# A minibinder at the surface of ribonuclease VapC

The target is the bacterial ribonuclease VapC.

Target sequence: MRLLDVNVLVALAWPNHIHHRRADAWFRSIRQTGWATCPVTESGFVRISSNAKALDDALMPQEARVLLRRVRDMPGHVFWSDDVSPAAPRESASAESAFAKVVGYRQFTDAHLLTLAMDRGGRLATFDEGVAQLTPPGASDAVEVIP

Starting minibinder sequence: SPEERAARRLFRAIRRVVAVLRRDPESIGLVGAITRVRDLLSRDYGVPSDDRDAMIAALRRVVRERIREVGGEDFDEQAREFGAAIDRIARLMR

Structure prediction before any mutation:
């Protein structure tokens, strides 16, 4: 089971995205195992999909909501509710939080999504090799970088 | 003209649906391509976004009326291709 970060979702849903072919090929290889969205990734997805500065063919906001609903209806999709907080202590059972690895402000969303994916026994799927720097010891397979 | 530009945007979006369908009809990109068609029908042709039957009817009407003007030199091949694509789009808009 994989949590898809926002950029992976956008690449999949937008055929003119520079990484669409790459994401699409990878997704065909894994979609039968299930894939997830969460409140953070869904909010990010509609924001980017309706942002004319980010996409030439950006949708009206209500159509971006329609796009999200239809993406959620695709086979293998699961919605993960999200109770992760960067301020909350993690379980004391030896696992170090991905938040403890954050050294720059730009890493907080990545650490959040990685924590959620690990809590669900899954992986965070991303294009960004740098996200792997956030994995706690013993969790090296929690980040999947799309080839 | 504004009408010609709107039709060209719509036909480009339909061609993108066709291209995605040829590659992988189960692709998430198909959902995105079809939603762009919806967005253009609403934005350029005034179709209410919550009226799926009106979306489908407008799509069929615009293509029928404008395919010779926008579709280029090979009308018969394009008419067949677009007809099949429109039928697929109409089913998937549901």
């Amino acid at each position: 089971m994989r949590l898809l970060d926002v950029n992976v979702l956008v690449a999949l849903a937008w055929p003119n995205h520079i990484h669409h072919r790459r994401a699409d090929a990878w997704f065909r290889s894994i979609r039968q195992t299930g894939w997830a969205t969460c409140p953070v990734t869904e909010s990010g997805f509609v924001r980017i999909s309706s942002n004319a500065k980010a996409l030439d063919d950006a949708l009206m906001p209500q159509e971006a909501r329609v796009l999200l609903r239809r993406v959620r209806d695709m086979p293998g999709h699961v919605f993960w509710s999200d109770d992760v907080s960067p301020a909350a202590p993690r379980e004391s059972a030896s696992a170090e939080s991905a938040f403890a690895k954050v050294v720059g402000y730009r890493q907080f969303t990545d650490a959040h999504l990685l924590t959620l994916a690990m809590d669900r026994g899954g992986r965070l799927a991303t294009f960004d090799e740098g996200v792997a720097q956030l994995t706690p010891p013993g969790a090296s397979d929690a980040v999947e970088v799309i080839p | 003209s504004p009408e010609e530009r709107a039709a060209r945007r719509l036909f480009r979006a339909i061609r993108r649906v066709v291209a995605v369908l040829r590659r992988d009809p189960e692709s998430i990109g198909l959902v995105g391509a079809i939603t762009r068609v919806r967005d253009l029908l609403s934005r350029d042709y005034g179709v209410p976004s919550d009226d799926r039957d009106a979306m489908i009817a407008a799509l069929r009407r615009v293509v029928r009326e404008r395919i010779r003007e926008v579709g280029g030199e090979d009308f018969d091949e394009q008419a067949r291709e677009f007809g099949a694509a429109i039928d697929r789009i109409a089913r998937l808009m549901r």

Every structure and binding outcome here is a prediction from a modeled interface, not a measurement.

## Charged side chains on the first two helices

The first mutant carries R38K, in the binder's second helix, where the arginine lies against target E63 and V66 and forms a salt bridge with E63. It ranks far worse than the starting design, which is kept. The lysine only grazes V66 and makes no bridge. Binder T35 and D39 also lose contact with target E63, and D39 gives up a hydrogen bond to the backbone of target M60. Since the charge is unchanged, the site probably depends on arginine's longer reach and broad guanidinium group.

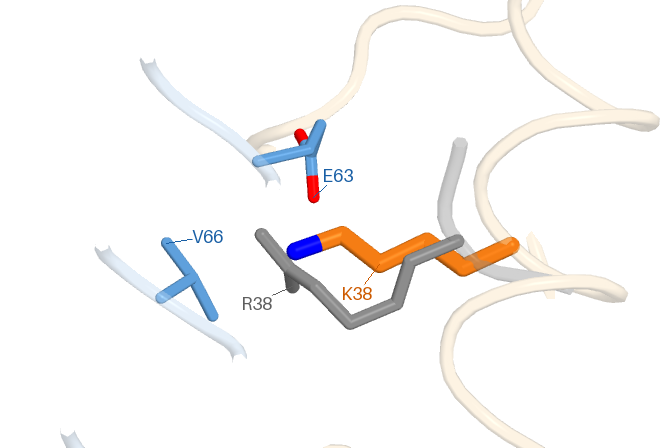
R38K beside target E63 and V66, with the old side chain in gray, the new one in orange and target residues in blue. Each close-up shows one of several predicted models, with close polar atoms joined by dashes; the discussion ignores those that don't recur across predictions.

R23E reverses a charge in the first helix, where binder R23 rests against the likewise positive R21 of the target. The ranking is essentially unchanged, and the edit is not adopted. The glutamate does form a salt bridge with R21, but an ion pair open to water may be worth little more than the contact it replaces.

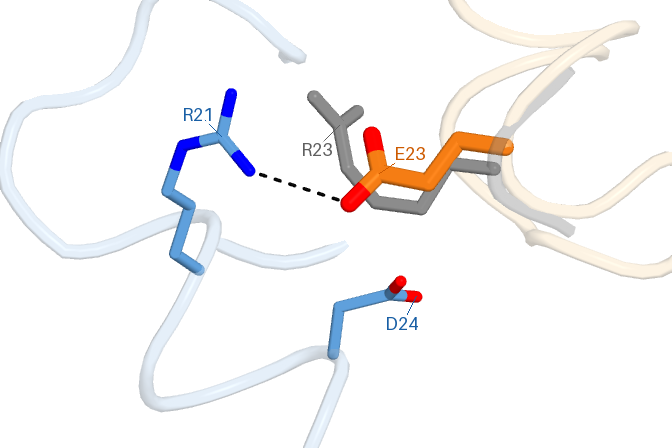
R23E with target R21 and D24.

## The face of the second helix

G32I and M93N are tried together. Binder G32, in the second helix, lightly brushes target A13 and L67, while M93, in the fourth, hydrogen-bonds through its backbone to target R70. The predicted loss is large. This mutant cannot be placed reliably on the target, so there are no new contacts to interpret. A branched side chain may not fit where glycine lets the helix approach closely, although the two edits cannot be judged separately.

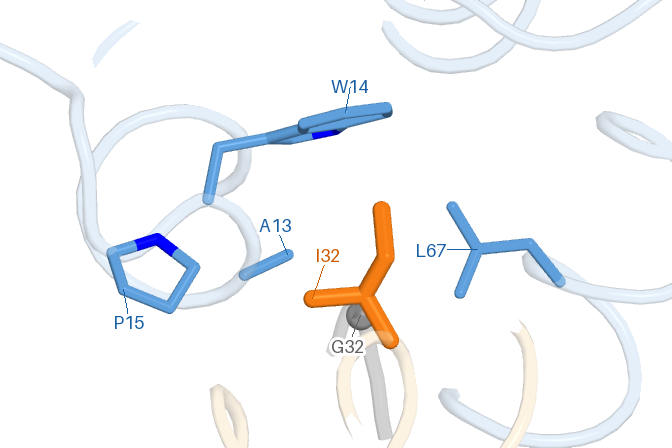
G32I among target A13, W14, P15 and L67.

The next mutant combines R23I with D39Y. Binder R23 touches target R21, and binder D39, in the second helix, sits against target L59 and E63 while hydrogen-bonding to the backbone of M60. It ranks far worse than the starting design. Again no dependable bound arrangement emerges. Replacing a small hydrogen-bond acceptor with a bulky ring is a plausible cause, but the isoleucine may contribute too.

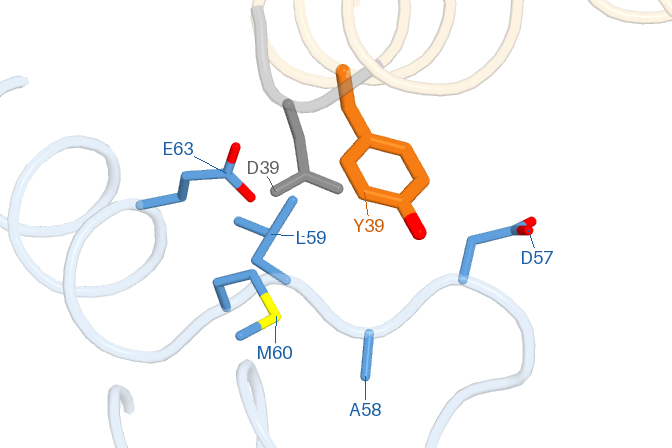
D39Y with target D57, A58, L59, M60 and E63.

T35V alters the middle of the second helix, where the threonine meets target L59, E63 and L67. The result is a predicted gain, and this mutant becomes the best design so far. Valine touches the same residues, so the contacts alone do not explain the difference. It has nearly the shape of threonine, with a methyl in place of the hydroxyl, and it probably suits the two leucines because no polar group has to shed water to lie between them.

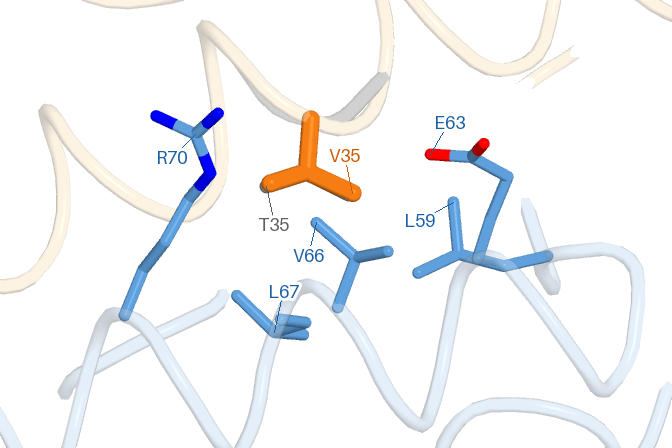
T35V among target L59, E63, V66, L67 and R70.

## The connecting loop and the ends of the second helix

With V35 in place, E26F is paired with S42A. Binder E26, in the loop before the second helix, holds target R31 through both a backbone hydrogen bond and a salt bridge. Binder S42, near the far end of that helix, makes only glancing contact with target M60. The pair ranks far worse than the best design so far. F26 keeps the backbone bond but cannot form the bridge, and A42 has no lasting contact with the target. The missing charge pair is a likely contributor, though an effect of removing the serine hydroxyl cannot be excluded.

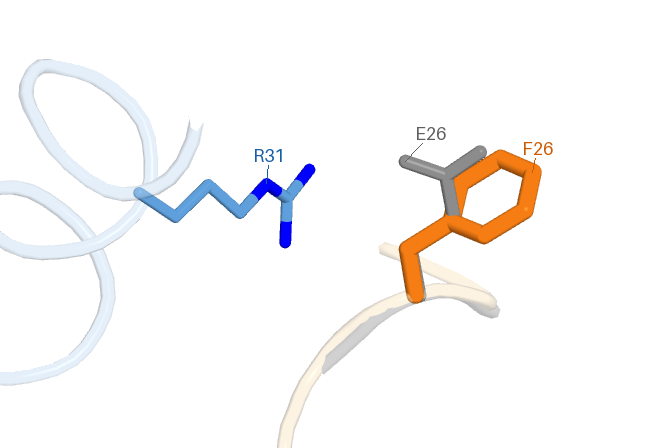
E26F next to target R31.

R43Q shortens and neutralizes a second-helix side chain that lies along target M60 and hydrogen-bonds to the backbone of target A58. This mutant ranks worse. Glutamine still touches M60, but the bond to A58 is gone, as is the one between binder D39 and the M60 backbone. Arginine's length seems to help fasten the helix to this target loop, supporting its neighbor's bond as well as its own.

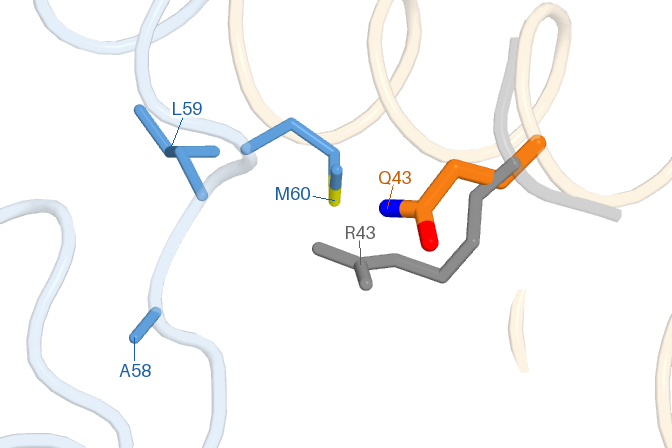
R43Q beside target A58, L59 and M60.

D39Y now appears as a single edit, replacing the aspartate that contacts target L59 and E63 and bonds to the M60 backbone. A large predicted loss follows. The tyrosine lies against L59, M60 and E63, yet makes no such hydrogen bond. Binder V35 and R38 no longer sit closely against E63, and binder R43 loses its bond to target A58. The ring apparently disturbs a group of contacts that fit around the compact aspartate, which could also account for the earlier result with R23I.

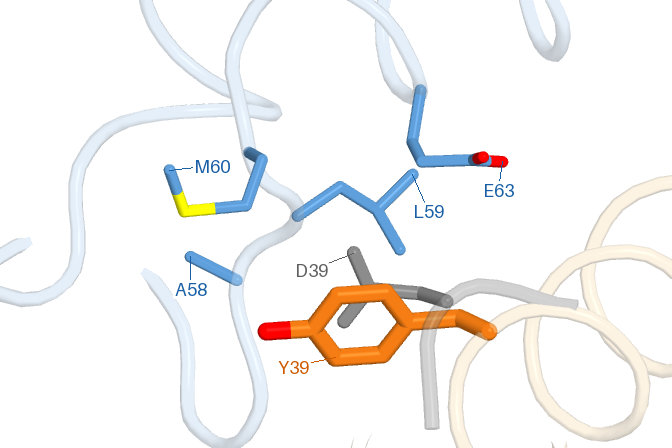
D39Y with target A58, L59, M60 and E63.

G29F puts an aromatic ring near the start of the second helix, where the glycine's backbone hydrogen-bonds directly to the backbone of target L12. The mutant ranks far worse, leaving the T35V design as the best so far. Its position on the target is too uncertain for contacts to be assigned. Two main chains must come very close to bond, and a phenylalanine probably leaves them no room to do so.

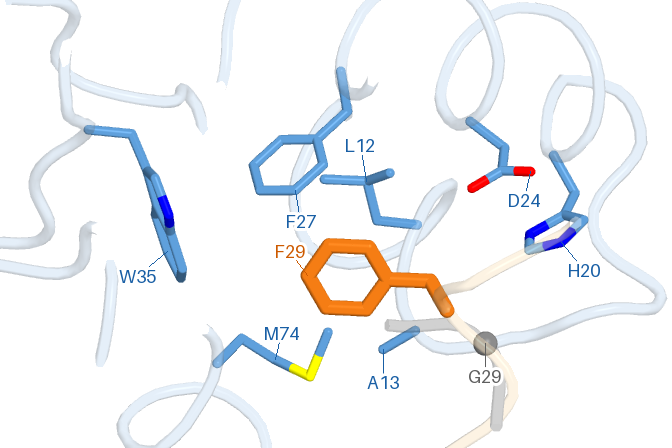
G29F among target L12, A13, H20, D24, F27, W35 and M74.

## Around target R70 and P15

R16K and V31E come as a pair. In the first helix, binder R16 touches target P15 and N16 and forms a salt bridge with D57. In the second, binder V31 rests against target R70 and M74. This mutant ranks better, and both edits join T35V in the best design so far.

E31 keeps the valine's contacts and adds a salt bridge to R70. K16 stays against P15 and gains a hydrogen bond to N16, while giving up the bridge to D57. Binder R38 is also no longer close to the like charge of R70, although binder R36 and M93 each lose a hydrogen bond to the target. Giving R70 an acidic partner is an attractive explanation, but the lysine may share in the gain.

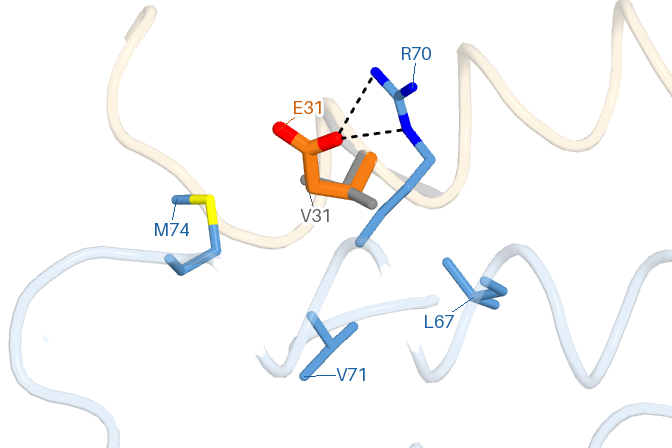
V31E with target L67, R70, V71 and M74.

The next mutant has E31L, replacing the glutamate that touches target M74 and pairs with R70, and R94W, at a terminal binder residue with no consistent target contact. It ranks worse than the best design so far. Leucine lies against target R70, V71 and M74, the tryptophan merely skims R70, and a hydrogen bond from binder S49 to target E63 disappears. Added nonpolar contact seems not to repay the lost polar interactions, though neither edit is tested alone.

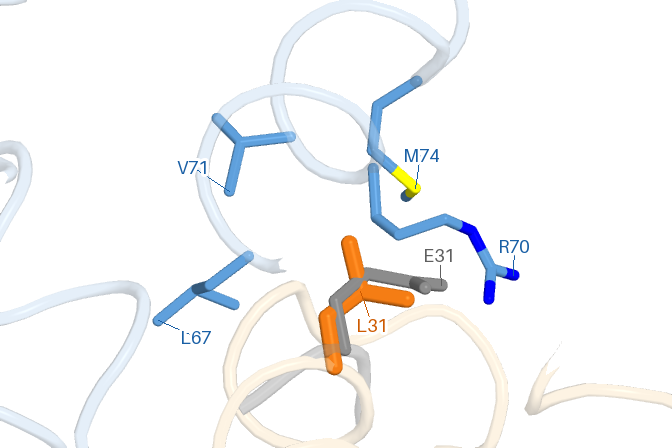
E31L beside target L67, R70, V71 and M74.

E31A trims the same partner of target R70 to a methyl group, and M55R changes a third-helix residue that only just reaches target E63. Together they bring a large predicted loss. A31 touches target R70 and V71 without a salt bridge, and R55 finds no stable partner on the target. The first helix suffers as well: binder K16 loses its hydrogen bond to target N16, and binder V20 and R23 lose their close contact with target P15 and R21. These distant changes suggest that the binder shifts as a whole, which either edit could promote.

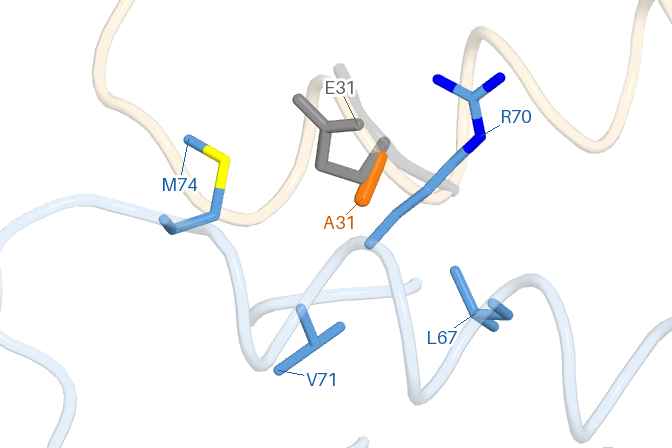
E31A with target L67, R70, V71 and M74.

E31A is then combined with V20A, shortening both the glutamate at target R70 and M74 and the first-helix valine that leans on target P15. The mutant ranks worse, so E31 and V20 stay. A20 has no persistent target contact, and A31 only brushes L67 and R70. Binder K16 comes away from P15, and binder E26 loses its bridge to target R31. Every mutant that removes E31 from the best design so far shows a predicted loss, which supports a role for its salt bridge, although each carries a second edit.

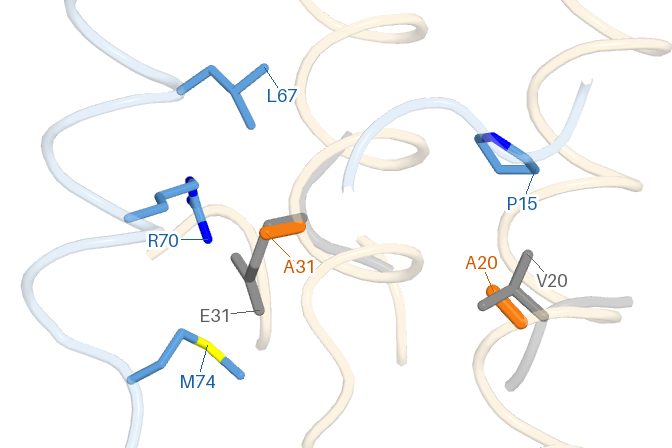
E31A and V20A with target P15, L67, R70 and M74.

## The acidic patch and the hydrophobic pocket

S42E introduces a negative charge late in the second helix, where the serine makes faint contact with target M60. The predicted loss is large. The new glutamate sits near target E63, and binder R38 loses its salt bridge to E63 along with its close fit against E63 and V66. Repulsion between the two acids is a likely cause. E42 also lies one helical turn from R38 and might draw that arginine away from the target.

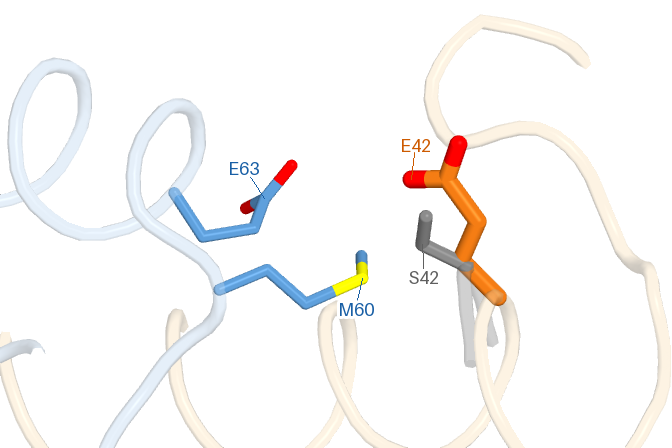
S42E near target M60 and E63.

I28V and R38E both change the second helix. Binder I28 occupies a hydrophobic pocket lined by target L12, A13, F27, W35 and M74, while binder R38 touches target V66 and pairs with E63. The combination ranks worse. The smaller valine remains in the pocket but no longer reaches W35, and E38 finds a salt bridge with target R70 at the price of lying near E63. An underfilled pocket, charge repulsion or both could be responsible.

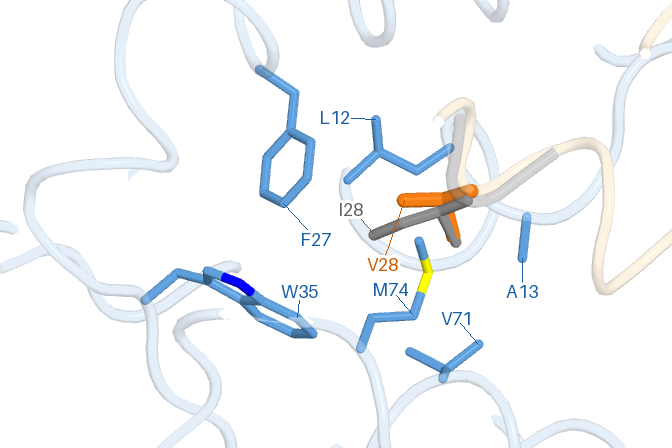
I28V among target L12, A13, F27, W35, V71 and M74.

D39S puts a small, neutral residue in place of the aspartate that meets target L59, E63 and the M60 backbone. It ranks far worse than the best design so far. Serine hydrogen-bonds to E63 instead of M60, binder V35 loses contact with E63, and binder R38 loses its salt bridge there. Since both a larger and a smaller replacement lose the backbone bond and unsettle their neighbors, this position appears to depend on aspartate's particular length and carboxylate group.

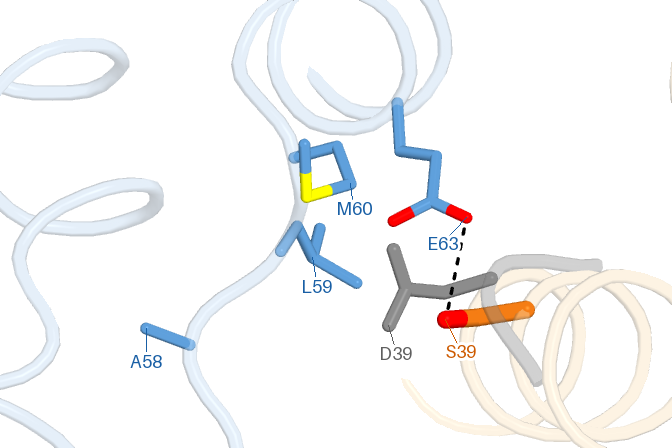
D39S beside target A58, L59, M60 and E63.

K16H and R36Y exchange two flexible, basic side chains for rings. Binder K16 touches target P15 and hydrogen-bonds to N16, and binder R36, in the second helix, lies against target D57 in a salt bridge. The outcome is a predicted loss, and neither edit is kept. Histidine still meets P15 and tyrosine still meets D57, but the hydrogen bond and the bridge are both gone. Contact alone seems to be a poor substitute for these polar interactions, though the share of each edit is unknown.

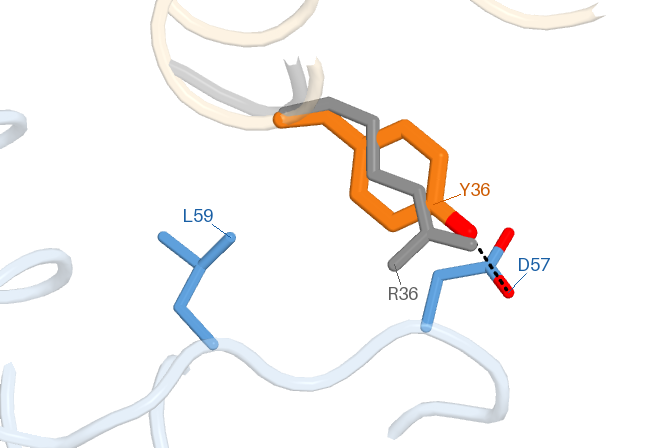
R36Y with target D57 and L59.

## The interface as a whole

The best design overall carries R16K, V31E and T35V. It ranks better than the starting design, and its interface is predicted with confidence.

Final sequence: SPEERAARRLFRAIRKVVAVLRRDPESIGLEGAIVRVRDLLSRDYGVPSDDRDAMIAALRRVVRERIREVGGEDFDEQAREFGAAIDRIARLMR

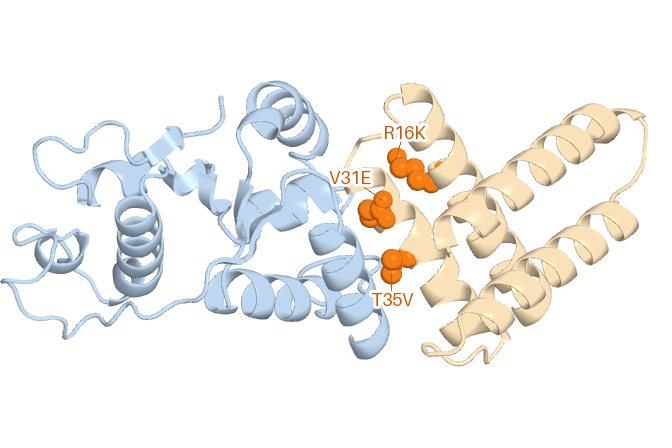
The final complex, with the target in pale blue, the binder in pale orange and the side chains changed by R16K, V31E and T35V as orange spheres.

The predictions favor a binder whose second helix carries most of the interface. At its start, I28 fills the pocket around target F27 and W35, and G29 allows a backbone bond to target L12. Position 32 is probably best left small, though it is tested only in a double mutant. At position 35, between target L59 and L67, nonpolar valine is preferred to threonine.

Farther along, the predictions favor precise polar partners: binder R38 for target E63, D39 for the backbone of target M60, and R43 for the backbone of target A58. Single edits support all three. Paired edits suggest, less firmly, that the binder benefits from E31 facing target R70, E26 facing target R31, R36 facing target D57, and K16 and V20 at the loop holding target P15 and N16. Binder position 23 accepts either arginine or glutamate.

The changes to avoid are bulk where the backbones meet, an acid at binder position 42 beside target E63, and swaps that trade a well-placed hydrogen bond or salt bridge for nonpolar contact alone. Even keeping the charge may not be enough, since at position 38 the predictions strongly favor arginine over lysine.